Mutating a minibinder against malonate decarboxylase acyl carrier protein

The target is the malonate decarboxylase acyl carrier protein of Stenotrophomonas maltophilia.

Target sequence: METLDYRFEGHTAVQFPRGAVLVGVLASGNLEILLEPAALDGAMTVRIITAAKGFGSVWQAVISDFAQRHPLRDVRISINDAGATPAVVSLRLDQAVETLLAGEPR

Starting binder sequence: DGIPTEEDEERFDEFRKELFRRVREEVREKIKKMSDDKAIRAFIIAFLKIFRELAKEFGFTPELVEELMDKSYDKIMEGQNKAFEELMKEKYQ

Each verdict on binding is computed from a structure that is itself predicted; neither is measured.

1. The starting binder is the first reference, and the mutations are R41→Q + Y73→H. R41, on binder helix 2, lies against target S57, Q60 and A61. Y73, on helix 3, touches target T85 and hydrogen-bonds to the backbone of target G83. The predicted effect is neutral, so the reference stays. H73 preserves the hydrogen bond but leaves T85, and Q41 reaches only A61. Contacts gained elsewhere may offset these losses.

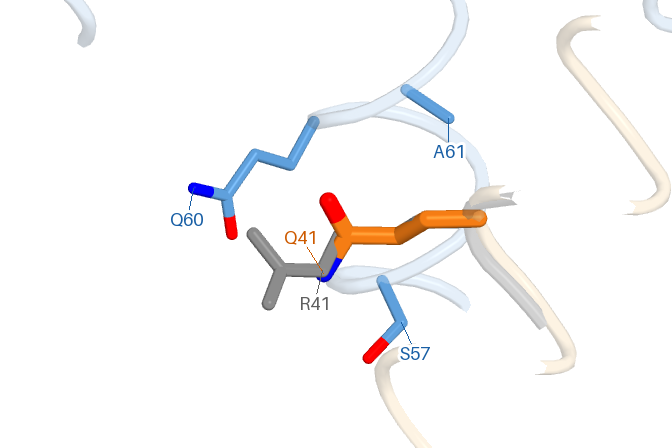
R41→Q beside target S57, Q60 and A61, with the old side chain gray, the new one orange and target residues blue. In every panel, a dashed line is a polar contact in that particular model; the text goes by what most predictions agree on, which may be fewer bonds.

2. R52→D + M69→L alters both helices. R52, on helix 2, forms a salt bridge with target D65, close to the like-charged target R69, while M69 rests on target T85 and V88. This variant is expected to be a far weaker binder. It has no reliable placement on the target. Repulsion between the new aspartate and target D65 is a plausible cause, though the leucine may contribute.

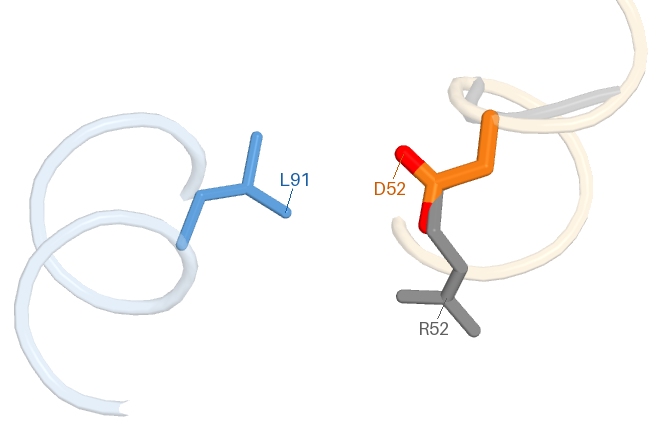
R52→D with target L91, the reference binder superimposed on the variant.

3. R41→E + L48→N replaces the arginine beside target S57, Q60 and A61 and a helix 2 leucine nestled among target V62, D65, P86 and S90. The predicted effect is strongly negative. No dependable binding arrangement emerges. A polar amide probably suits the leucine's partly hydrophobic site poorly, but its effect cannot be separated from the charge reversal.

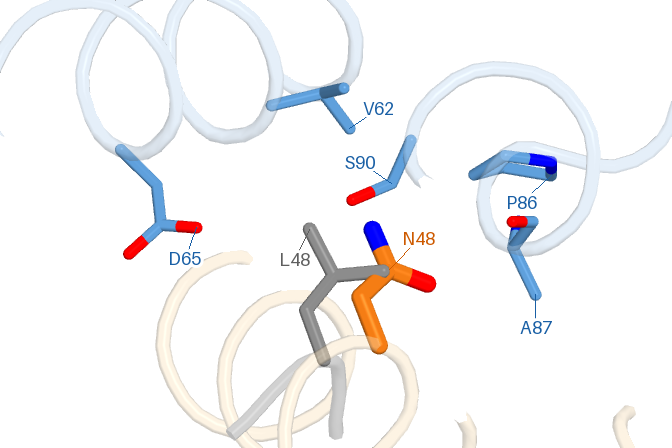
L48→N among target V62, D65, P86, A87 and S90.

4. This step is D37→E + Y73→H + I76→M. D37 hydrogen-bonds to target S57, Y73 meets target G83 and T85, and I76 has no consistent partner. Expected affinity is essentially unchanged. E37 and H73 reproduce the old contacts and M76 stays unengaged, which may explain the tolerance.

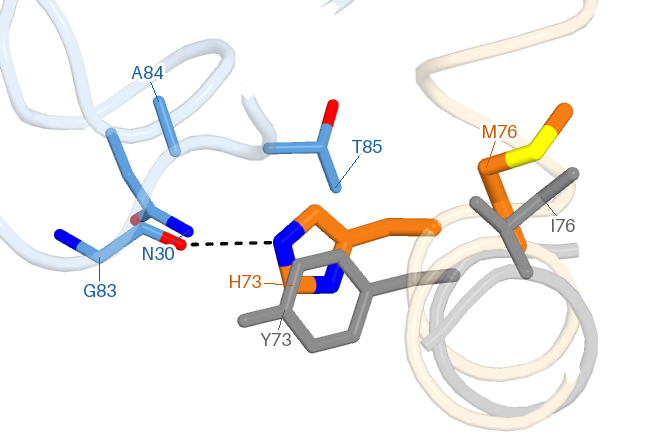
Y73→H and I76→M near target N30, G83, A84 and T85.

5. V65→Y + Q80→M + N81→Y falls entirely on helix 3, where V65 grazes target L91, Q80 lies against target P86, and N81 makes no lasting contact. The combination is expected to reduce affinity. Y65 engages L91 and M80 retains P86, but binder L48 loses target S90 and binder M69 loses target V88. The added bulk may disturb the existing fit.

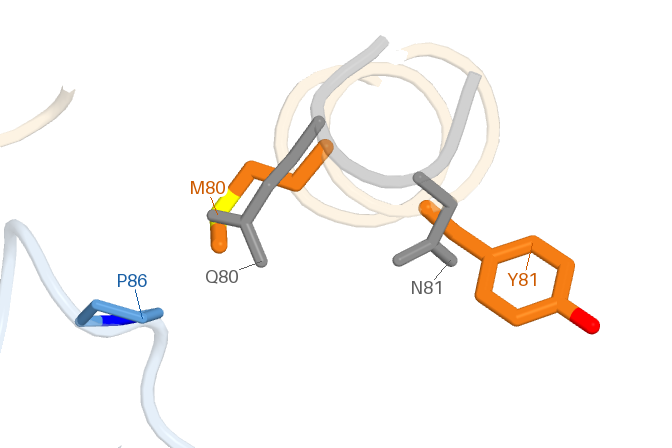
Q80→M and N81→Y with target P86.

6. Next comes E66→D + M69→R + Q80→I, also on helix 3. E66 pairs with the charge of target R92, M69 covers target T85 and V88, and Q80 touches target P86. A large drop in affinity is predicted. The modelled complex is too uncertain to supply contacts. One suspect is the new arginine, which brings positive charge to an uncharged patch near target R92.

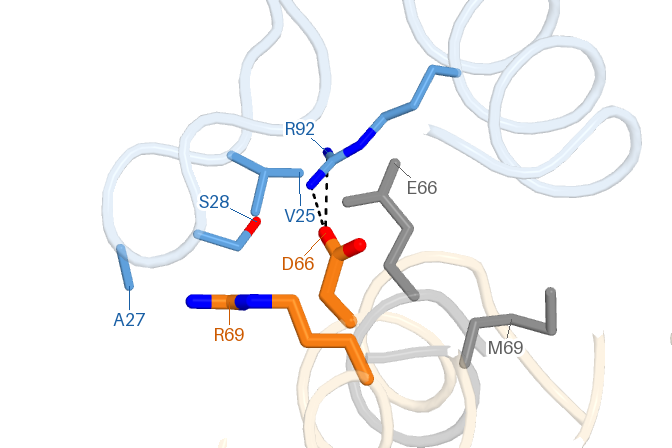
M69→R and E66→D with target V25, A27, S28 and R92, the reference binder superimposed on the variant.

7. I44→Y enlarges a helix 2 residue that sits against target V58 and A61. The variant is expected to bind about as well as the reference. Tyrosine keeps V58 and trades A61 for target P86, while binder F47 leaves target A87 and helix 3 gains contacts. The site apparently has room for a ring without rewarding it.

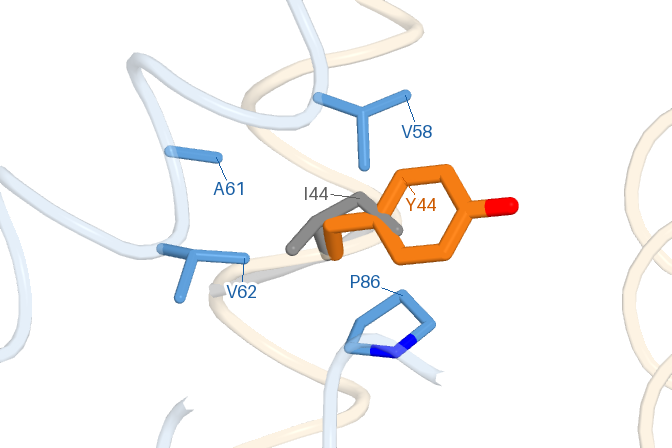
I44→Y beside target V58, A61, V62 and P86.

8. In I45→W + M69→N + Q80→F, the outgoing isoleucine brushes target A61, the methionine meets target T85 and V88, and the glutamine meets target P86. The predicted effect is negative. W45 spreads over target A61, S64, D65 and Q68, hydrogen-bonding to the A61 backbone, and N69 hydrogen-bonds to T85. However, F80 hardly reaches P86, and binder D37 and R41 both lose target S57. The new contacts seem not to repay those displaced.

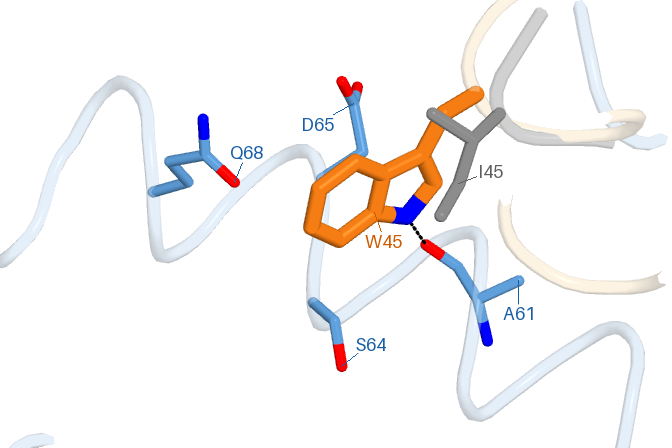
I45→W with target A61, S64, D65 and Q68.

9. R41→Q now appears alone, replacing the arginine that spans target S57, Q60 and A61. The result is expected to be a weaker binder. Glutamine gives up Q60, and binder L48 and M69 lose some packing, although binder D70 gains a salt bridge to target R92. Since the same mutation is tolerated in step 1, its cost probably depends on the surrounding sequence.

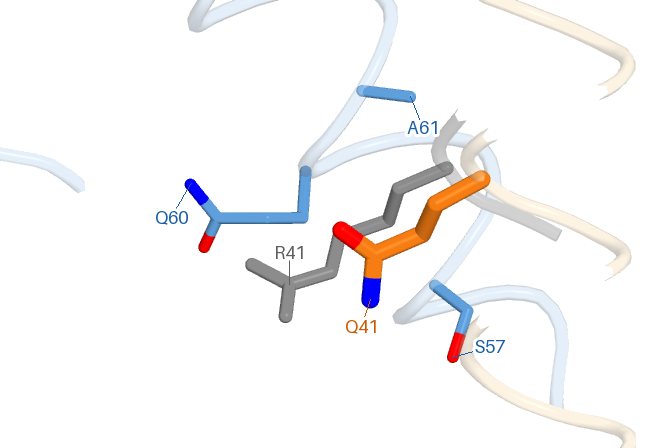
R41→Q alone, with target S57, Q60 and A61.

10. P62→L + Y73→S changes a helix 3 proline that skims target Q95 and the tyrosine at target G83 and T85. The pair is expected to reduce affinity sharply. The binder cannot be placed with confidence. Serine may be too short to reach the G83 backbone as tyrosine and histidine do, though replacing proline could also matter.

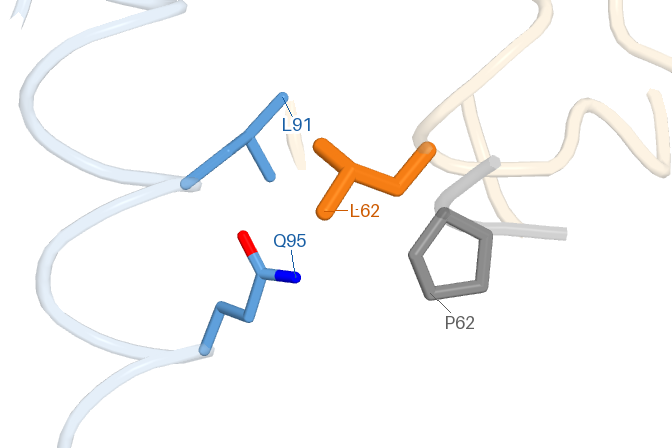
P62→L near target L91 and Q95.

11. E66→L + Y73→H exchanges the glutamate bridged to target R92 and the tyrosine contacting target G83 and T85. The predicted effect is positive, and this variant becomes the reference. L66 lies against target V88, L91 and R92, binder V65 closes on L91, and H73 keeps the tyrosine's contacts. Hydrophobic packing is a reasonable explanation, given the neutral steps containing H73, but the leucine mutation is not tested alone.

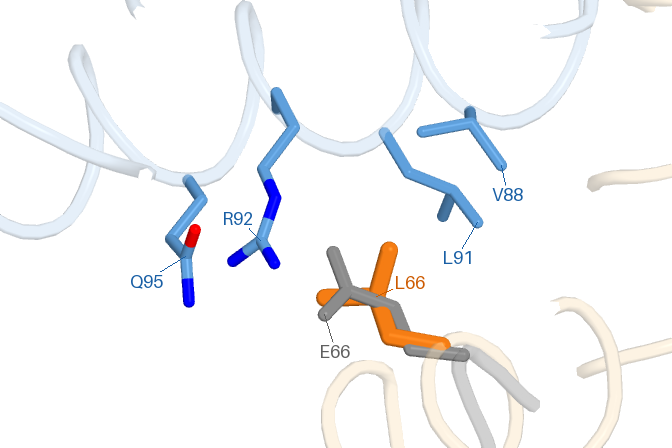
E66→L beside target V88, L91, R92 and Q95.

12. D37→E + K38→E + L66→D follows. D37 hydrogen-bonds to target S57, K38 has no regular target partner, and L66 covers target V88, L91 and R92. Little change in affinity is expected, and the reference stands. E37 keeps the hydrogen bond, E38 remains unengaged, and D66 touches L91 while restoring a salt bridge to R92. Charge pairing may thus substitute for some packing here, which also suggests that D66 alone does not explain step 6.

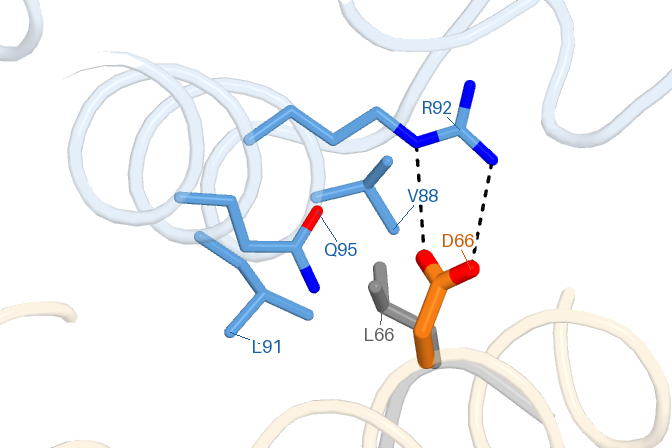
L66→D beside target V88, L91, R92 and Q95.

13. F47→L shrinks a helix 2 side chain resting on target A87. The mutation is expected to enhance affinity and joins the reference. L47 makes no persistent target contact, while binder I44 gains target P86. Removing the ring may let the helix settle better, though the contacts alone do not explain the gain.

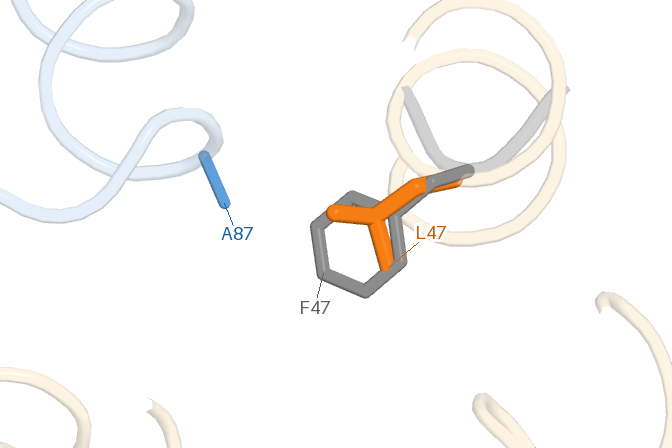
F47→L with target A87.

14. I44→A trims the isoleucine now touching target V58, A61 and P86. Here the predicted effect is negative. Alanine only grazes V58 and A61, and binder I40 loses target S57. Together with the tolerated tyrosine of step 7, this suggests that position 44 needs enough bulk to fill its site.

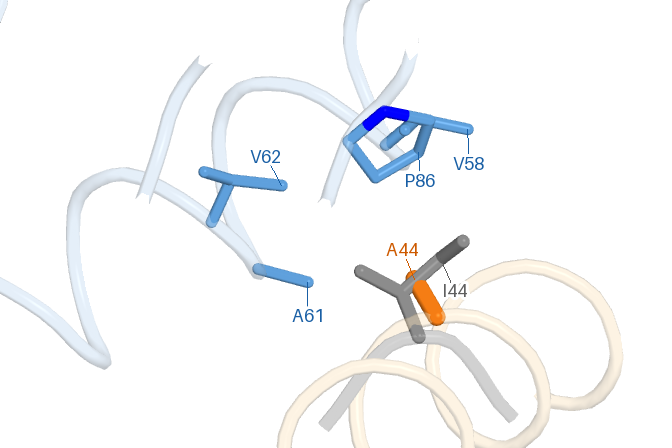
I44→A beside target V58, A61, V62 and P86.

15. L66→W replaces a leucine that, in the current reference, contacts target L91 and R92. A weaker binder is expected. Tryptophan adds target V88 and Q95, yet binder I40 and R41 come away from target S57. The large ring may shift the binder at the expense of helix 2.

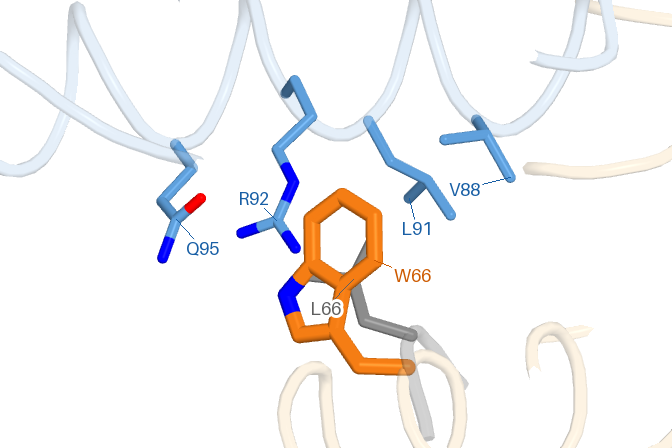
L66→W beside target V88, L91, R92 and Q95.

16. The mutations are I40→A + R52→D + H73→S. I40 touches target S57, R52 bridges to target D65 beside target R69, and H73 now only skims target N30, G83 and T85. The predicted effect is severely negative. Neither A40 nor D52 holds a target contact, S73 makes only glancing ones, and binder I44 loses target V58. As in step 2, the lost salt bridge is a likely contributor, but it is not isolated.

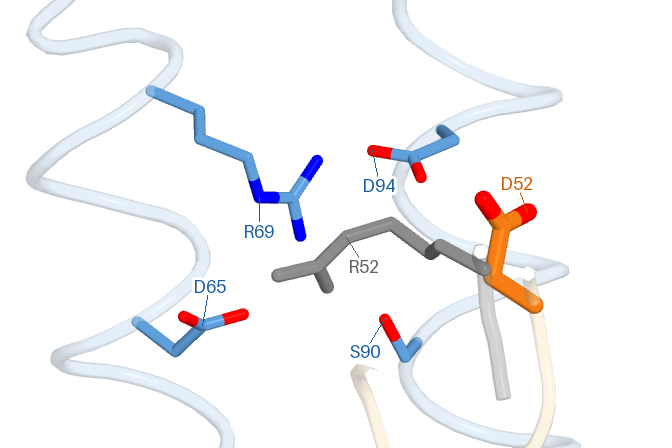
R52→D with target D65, R69, S90 and D94.

17. In R41→Q + P62→R + V65→A, the old arginine lies along target S57, Q60 and A61, the proline has no stable contact, and the valine meets target L91. This variant is expected to be a stronger binder and becomes the reference. Binder R62 extends along target L91, Q95 and E98, forming a salt bridge with E98, while Q41 loses Q60 and A65 scarcely reaches L91. Because R41→Q alone is unfavorable in step 9, the gain plausibly comes from helix 3, with alanine perhaps making room for arginine.

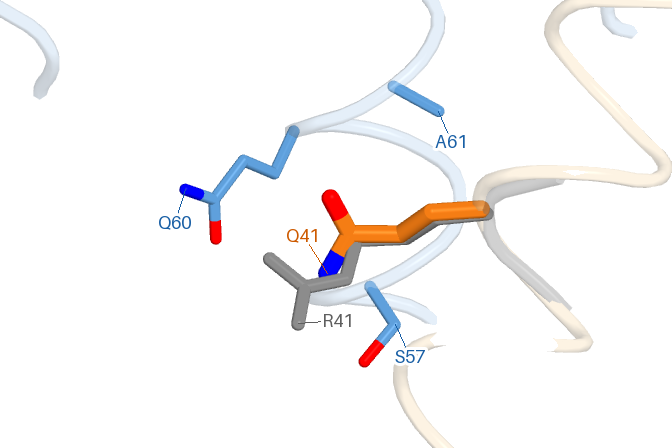
R41→Q beside target S57, Q60 and A61.

The best design overall is that of step 17, carrying R41→Q + F47→L + P62→R + V65→A + E66→L + Y73→H. Its interface is modelled with confidence, and it is expected to be a far stronger binder than the start.

Final binder sequence: DGIPTEEDEERFDEFRKELFRRVREEVREKIKKMSDDKAIQAFIIALLKIFRELAKEFGFTRELALELMDKSHDKIMEGQNKAFEELMKEKYQ

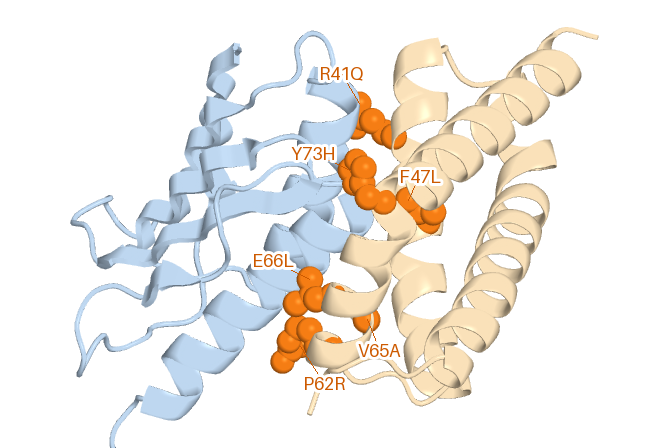
The final complex, with the target pale blue, the binder pale orange and side chains that differ from the start as orange spheres.

The predictions favor a binder whose helices 2 and 3 cover the target's hydrophobic surface and pair with nearby charges. On helix 2, that means an acidic hydrogen-bond partner at 37 and packing from I40 for target S57, a bulky residue at 44 for target V58 and P86, and leucine rather than phenylalanine at 47. The best design also retains binder L48 against target V62 and P86, F51 against target A87 and L91, and R52 opposite target D65.

On helix 3, the favored combination has arginine at 62 facing target E98, alanine at 65, and leucine at 66 against target L91 and R92, with aspartate apparently tolerated there. Binder M69, I76, M77 and Q80 cover target T85, P86 and V88, and either histidine or tyrosine serves at 73.

Single mutations argue against alanine at 44 and tryptophan at 66. Combined mutations cast less certain doubt on asparagine at 48, aspartate at 52, serine at 73 and replacing M69. Above all, the predictions discourage bulk that wins local contacts while loosening the rest of the interface.